Researcher: The site is a mostly helical surface where methionines and a phenylalanine lie among amides and charged groups. How does a binder cover the greasy parts without stranding the polar ones away from water? The target is a signal recognition particle protein from Alphaproteobacteria, possibly a single domain, and the binder is a nanobody.

Target sequence: MRWLVPLLLCTYATAGAAQDLKSMTLANELGSVLASEELCDLSYNQSAIAAFIEKRVKADDLGFATNLRMMTAGQEFQLKGISASSKTAHCAQIRRVAKAYGFVS

Starting nanobody: DVQLVESGGGLVQPGGSLRLSCAASGFTISSGVMGWFRQAPGKEREFIGAIKPGSDDTFYAVSVKGRFTISRDNSKNTLYLQMNSLRPEDTAVYYCAAMVPSPGYSRRWQYYWGQGTLVTVSS

The predicted pose of the binder on its target:
Amino acid sequence: MRWLVPLLLCTYATAGAAQDLKSMTLANELGSVLASEELCDLSYNQSAIAAFIEKRVKADDLGFATNLRMMTAGQEFQLKGISASSKTAHCAQIRRVAKAYGFVS
Amino acid sequence: DVQLVESGGGLVQPGGSLRLSCAASGFTISSGVMGWFRQAPGKEREFIGAIKPGSDDTFYAVSVKGRFTISRDNSKNTLYLQMNSLRPEDTAVYYCAAMVPSPGYSRRWQYYWGQGTLVTVSS
Repeated sequence: MRWLVPLLLCTYATAGAAQDLKSMTLANELGSVLASEELCDLSYNQSAIAAFIEKRVKADDLGFATNLRMMTAGQEFQLKGISASSKTAHCAQIRRVAKAYGFVS
Repeated sequence: DVQLVESGGGLVQPGGSLRLSCAASGFTISSGVMGWFRQAPGKEREFIGAIKPGSDDTFYAVSVKGRFTISRDNSKNTLYLQMNSLRPEDTAVYYCAAMVPSPGYSRRWQYYWGQGTLVTVSS
């Protein structure tokens, strides 16, 4: 009896969503900071970004890089066209977070 | 409720073309990061490509760049994947995915997935 097993597809989708919550939260937080580098006239240390990820992201979390790229793209869109005052407030906070992460001096 | 429904999968010969559709409801497709993933039997889910919100800017996995094209029709709230020069290794279940901002000011993004559509590339 040969059944193509659509159940594999259901369990795969469910497992992905449940196991990625910590990874998605980190991708969202980091994505906001990365999306703001150019906007806030910052220049991040590339080795520091790699070290931040290596310390916090499991080596077998193969989806993290894709999630981060997609989160960064979404944050770039949300930041388009913000007012000068909103940019000032946003970048003041981004500079503080980037220092805390070790991305800038 | 956010829903994504893929369609257009089927059997196609190597070198052929196929267009997949993903009908979205419960959100405006141009406000989210929209993407395509695939899963071949026994393999992890693989990213194919995405289209940025508010623009036509796209990015692709190396394995499909130059062969696959993502587009959207905002008037139909529908995402497309045009697949050309198909190979047997493109055989997989193809999933539409959306990353949509959570309600409120939290700036968290939520993944939503379709149920998938099967593409088989075989002689």

Modeller: All structures and shifts in binding here are computed, and none is confirmed by experiment. Numbering runs sequentially along each chain, with no antibody scheme. At the start, binder V33, F59, M99 and Y111 gather around target M70, while framework F37 and F47 rest on target T66. Binder P53 meets target F77, and binder K52 forms a salt bridge with target E76.

Researcher: What does the first round, A50T in the binder's CDR2, do?

Modeller: It is predicted to bind more weakly, so the start remains the baseline, our best design so far. A50 has no steady target contact and the variant cannot be placed reliably, so contacts do not explain the loss.

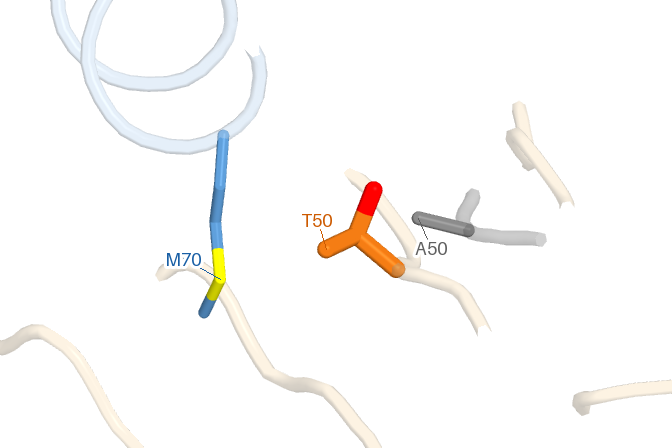
A50T near target M70, with the old side chain gray, the new one orange and the target blue. Throughout, dashed lines are the polar contacts of just the one model drawn; the text follows the consensus of the predictions, so the two can differ.

Researcher: And S106P, in CDR3?

Modeller: Computed binding goes up, and S106P joins the baseline. Serine has no lasting contact, whereas proline grazes target Q78 and the binder shifts. Proline restricts the backbone, so it may help by shaping the loop.

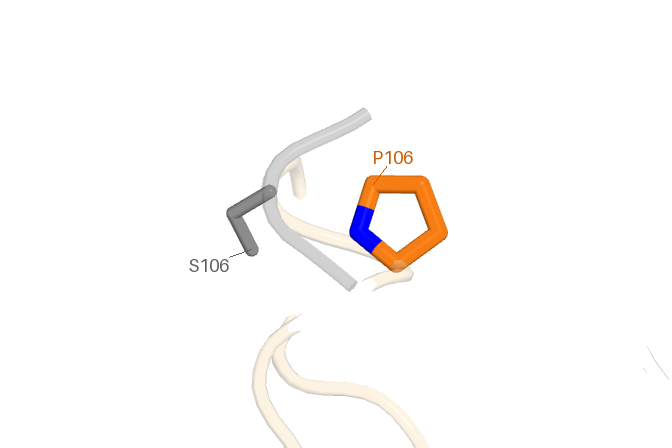
S106P, with the old binder laid onto the new pose and no target residue close enough to draw.

Researcher: What about M99R, also in CDR3?

Modeller: Computed binding goes down sharply, and the baseline stays. M99 lies against target M70 and M71, while the arginine variant finds no convincing placement. Burying a charge against those methionines is probably costly.

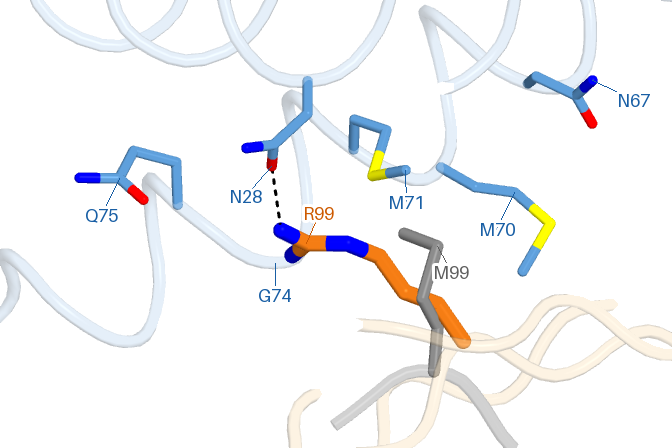
M99R amid target residues including N67, M70 and M71.

Researcher: And M99L at the same position?

Modeller: It is predicted to bind more tightly and is carried forward. Leucine covers the same two methionines, but the binder shifts and its W109 gains hydrogen bonds to target N28 and Q78. A shorter, branched hydrophobic side chain may seat the loop better.

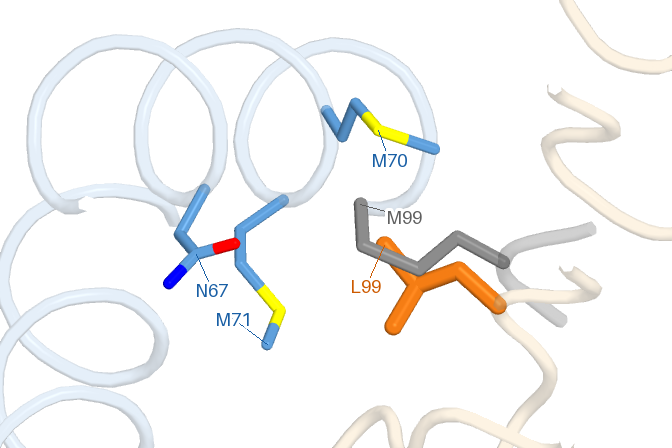
M99L beside target N67, M70 and M71.

Researcher: How do R108F and Q110H fare together in CDR3?

Modeller: The pair is computed to be favorable and enters the baseline. R108 only brushes target N28, whereas F108 lies against target T25 and N28. Position 110 gives up a faint contact with target M24, and the binder moves again. The added ring packing is a plausible cause, but neither change is tested alone.

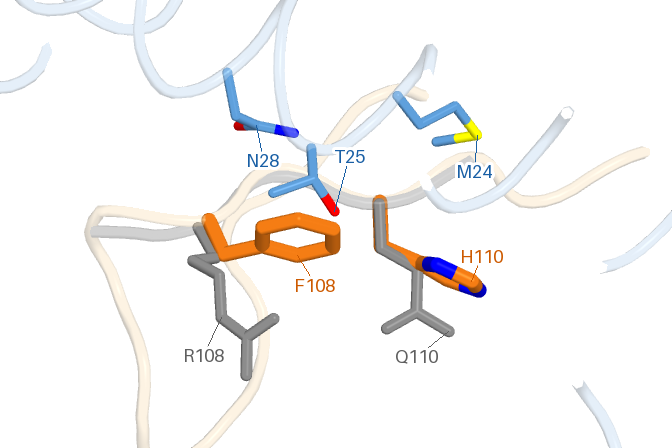
R108F and Q110H with target M24, T25 and N28.

Researcher: What does R107K do in that loop?

Modeller: Computed binding is essentially unchanged, so the baseline keeps arginine. Both residues make a backbone hydrogen bond to target Q75, which may explain the tolerance. K107 adds packing against target Q78, as W109 does against target Q75. However, two baseline contacts disappear: binder A50 against target M70, and binder P106's backbone hydrogen bond to target Q78.

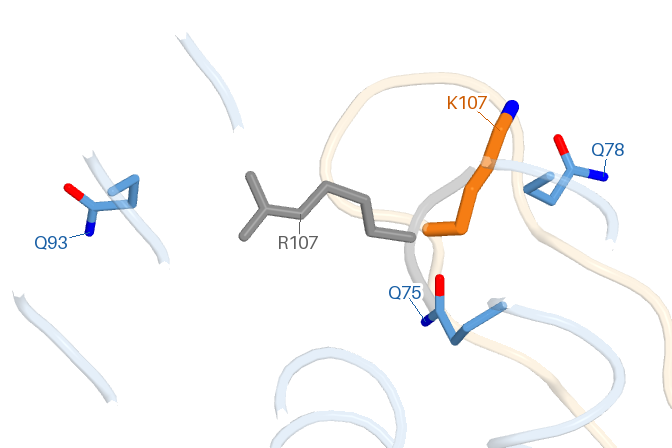
R107K with target Q75, Q78 and Q93.

Researcher: And V33L, in CDR1?

Modeller: It is predicted to bind far more weakly, so valine stays. V33 nestles against target M70 and A73, and with leucine no dependable complex emerges. Both are hydrophobic, which suggests there is little room for an extra carbon.

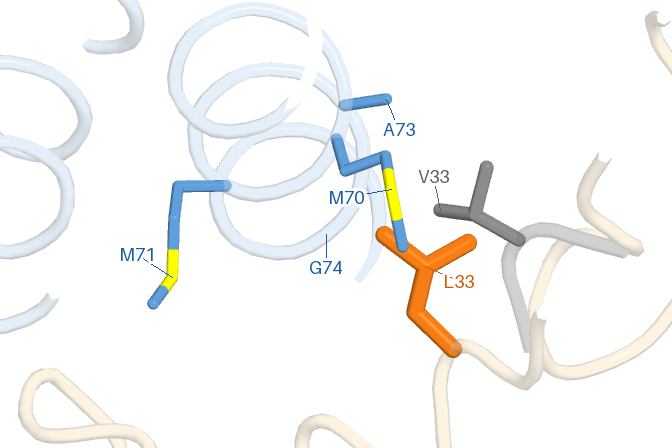
V33L with target M70, M71, A73 and G74.

Researcher: What happens with F59D, in CDR2?

Modeller: Computed binding goes down steeply, and the change is dropped. F59 rests on target R69 and M70, while the variant's position is uncertain. Aspartate could in principle pair with that arginine, but apparently cannot replace the ring's packing.

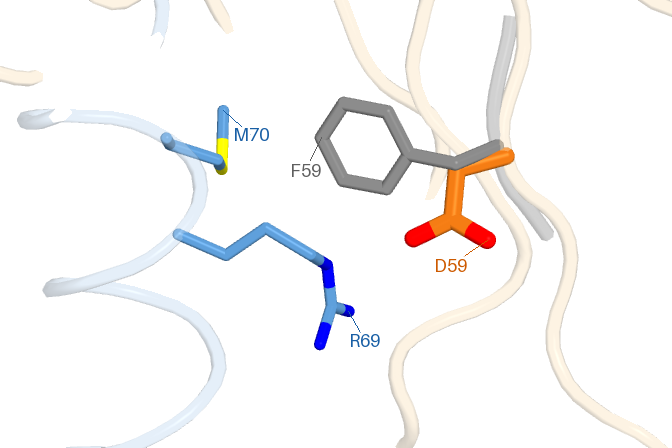
F59D beside target R69 and M70.

Researcher: And F59Y?

Modeller: That is computed to be strongly unfavorable, so phenylalanine remains. Tyrosine retains the ring that meets target R69 and M70, yet gives no reliable arrangement. Its hydroxyl may lack either space or a hydrogen-bond partner.

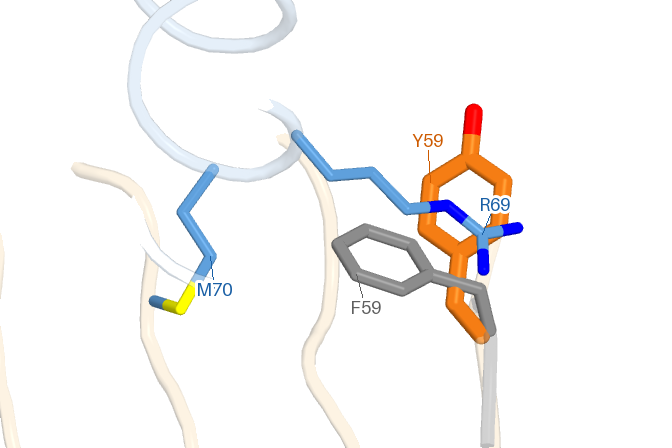
F59Y laid onto the earlier design's pose, with target R69 and M70.

Researcher: What about W109T, in CDR3?

Modeller: It is predicted to bind much more weakly and is set aside. W109 lies over target G74 and Q78 and makes a backbone hydrogen bond to target N28, whereas threonine merely skims target M24. The binder shifts: its F108 leaves target T25 for G74 and Q75, its P101 reaches target Q78, and its P106 and R107 lose their backbone hydrogen bonds. The broad indole probably anchors the loop over the space that glycine leaves open.

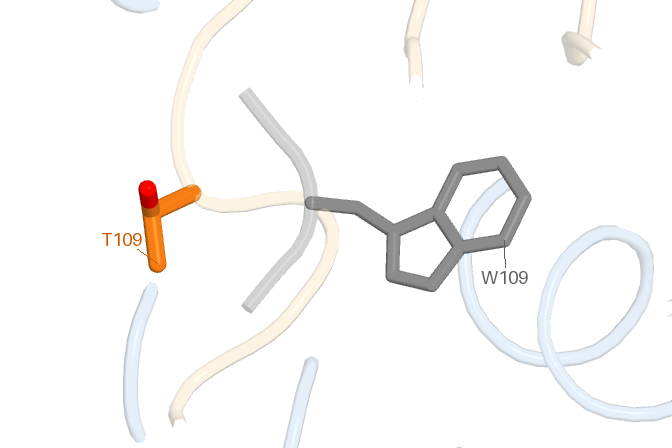
W109T, with the old binder laid onto the new pose and no target residue near enough to show.

Researcher: How does the round with L99G and R107K turn out?

Modeller: Computed binding goes down a long way, and neither is kept. Without a trustworthy complex, I cannot follow the old contacts with target M70, M71 and Q75. R107K alone is about neutral, so losing leucine's packing is the likely cause.

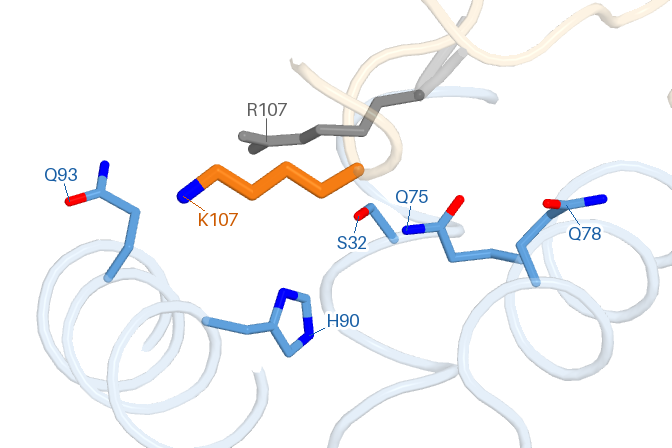
R107K from this pair, with target residues including Q75, Q78 and H90.

Researcher: And F108G with Y111F, both in CDR3?

Modeller: Together they are computed to be very unfavorable, and the baseline holds. Glycine removes the ring that meets target T25 and N28. Y111 contacts target M24, N67 and M70, and phenylalanine lacks the hydroxyl that presumably makes its hydrogen bond to N67. The variant has no clear placement, and either loss could be responsible.

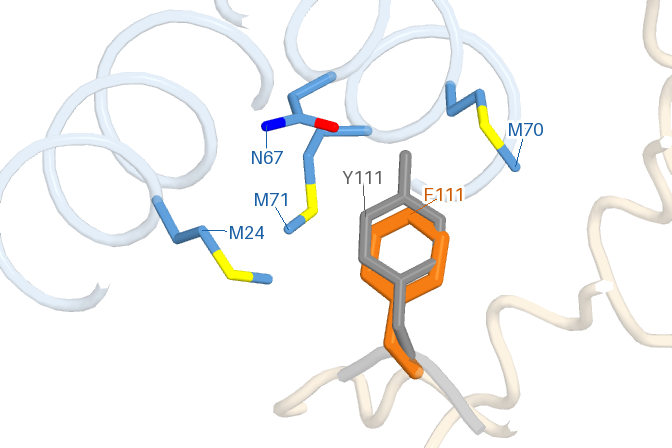
Y111F with target M24, N67, M70 and M71.

Researcher: What does L99W do?

Modeller: It is predicted to bind far more weakly, so leucine stays. Its fit against target M70 and M71 gives way to an unresolved arrangement. Tryptophan is probably too bulky, and the series suggests this position needs a medium-sized nonpolar side chain.

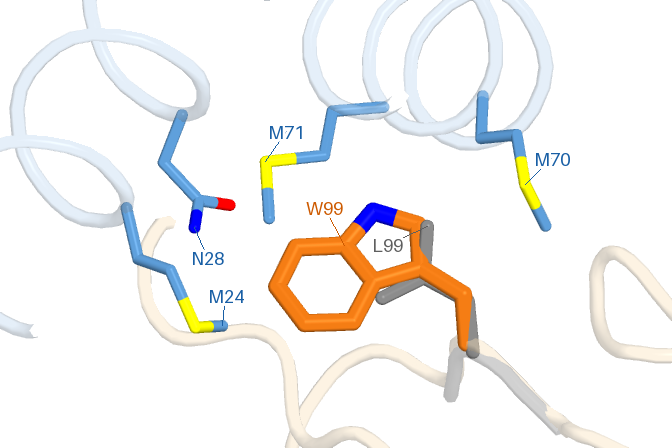
L99W laid onto the earlier design's pose, with target M24, N28, M70 and M71.

Researcher: How about F59Q in CDR2 with R107H in CDR3?

Modeller: Computed binding goes down sharply, and both are discarded. F59 normally covers target R69 and M70, and R107 makes its backbone bond to target Q75, but the variant cannot be positioned with confidence. This round alone cannot separate the two changes.

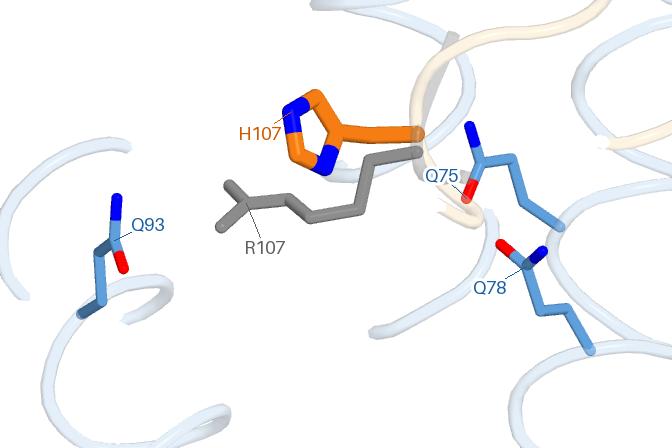
R107H laid onto the earlier design's pose, with target Q75, Q78 and Q93.

Researcher: And P53L, in CDR2?

Modeller: It is computed to be highly unfavorable, so proline is retained. P53 sits against target F77, while the leucine variant has no well-defined complex. Proline may supply both a compact surface for that ring and a necessary loop shape.

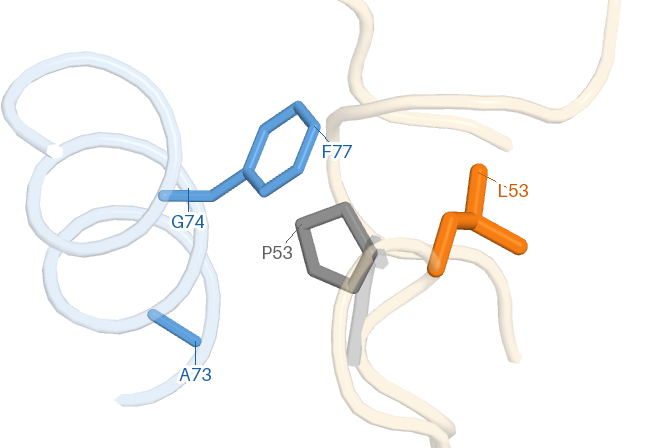
P53L laid onto the earlier design's pose, with target A73, G74 and F77.

Researcher: What about K52P in CDR2 with F108W in CDR3?

Modeller: The pair is predicted to bind much more weakly and is not kept. K52 leans on target A73, which proline hardly reaches. W108 keeps target T25 and N28 and adds E29, while binder Y105 and R107 gain hydrogen bonds to target H90 and Q78, respectively. Meanwhile, binder V33 loses target A73 and binder P106 loses its backbone bond. Proline may distort CDR2, though neither change is isolated. New contacts evidently do not guarantee tighter predicted binding.

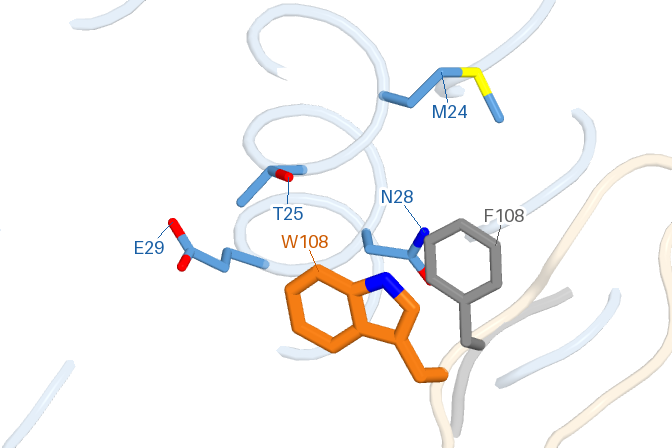
F108W with target M24, T25, N28 and E29.

Researcher: And P53E with F108Y?

Modeller: Computed binding goes down heavily, leaving the baseline as it is. The old residues meet target F77, T25 and N28, and the new contacts are uncertain. Given P53L, I suspect the loss of proline, but tyrosine may contribute.

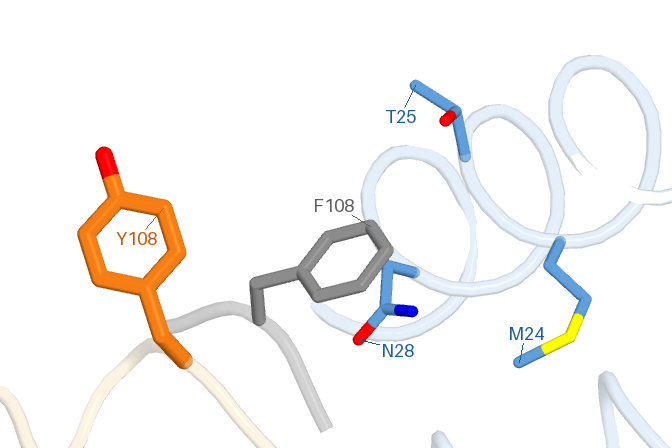
F108Y laid onto the earlier design's pose, with target M24, T25 and N28.

Researcher: What does F59E do?

Modeller: It is computed to be strongly unfavorable and is dropped. Glutamate reaches farther than aspartate, yet also yields no credible complex. It seems an equally unsuitable substitute for a ring against target R69 and M70.

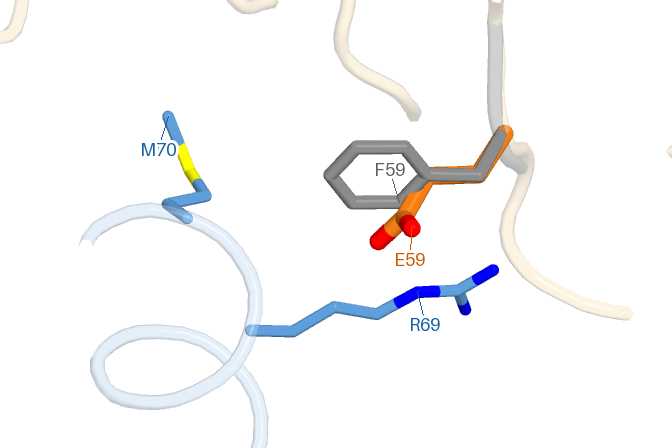
F59E laid onto the earlier design's pose, with target R69 and M70.

Researcher: And F59Q by itself?

Modeller: It is predicted to bind far more weakly, so F59 stays against target R69 and M70. Neutral glutamine also leaves the placement unresolved, suggesting that negative charge is not the whole problem. This change could account for the earlier loss alongside R107H, whose own effect remains unknown.

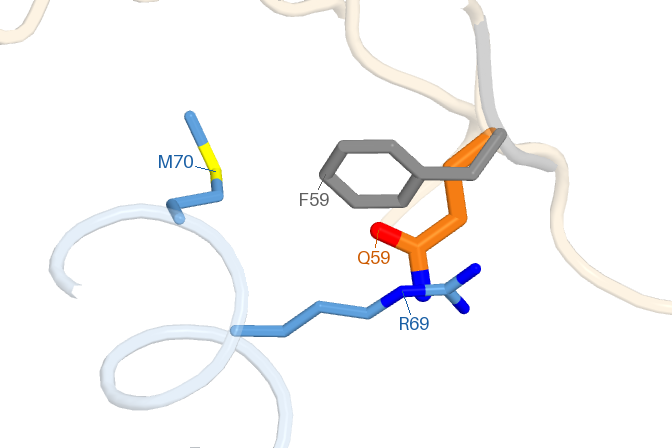
F59Q laid onto the earlier design's pose, with target R69 and M70.

Researcher: Which design ranks best overall?

Modeller: The one carrying M99L, S106P, R108F and Q110H. It is predicted to bind far more tightly than the start, with moderate confidence in its modelled interface.

Its sequence: DVQLVESGGGLVQPGGSLRLSCAASGFTISSGVMGWFRQAPGKEREFIGAIKPGSDDTFYAVSVKGRFTISRDNSKNTLYLQMNSLRPEDTAVYYCAALVPSPGYPRFWHYYWGQGTLVTVSS

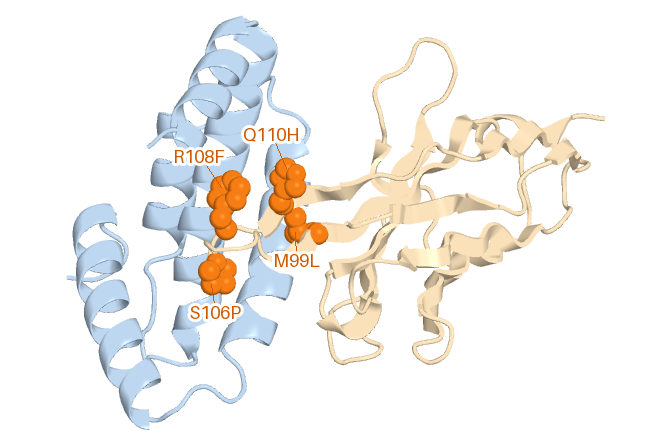
The whole final complex, with the target pale blue, the binder pale orange and side chains that differ from the start as orange spheres.

Researcher: So what does this target want from a binder?

Modeller: The predictions favor a closely fitted nonpolar cover over target M70 and its neighbors, with compact valine at binder position 33, phenylalanine at 59 and leucine at 99. Around it, they favor keeping the binder's small A50 and its P53 against target F77. Framework F37 and F47 cover target T66, though neither is varied.

In CDR3, they favor proline at 106 and tryptophan at 109. Binder F108 against target T25 and N28, and binder Y111 bonded to target N67, also look useful, but that evidence comes from paired changes. Position 107 accepts arginine or lysine. The predictions argue against extra bulk at 33 or 50, charge or extremes of size at 99, replacing P53, shrinking W109, and polar groups at 59, even a single added hydroxyl.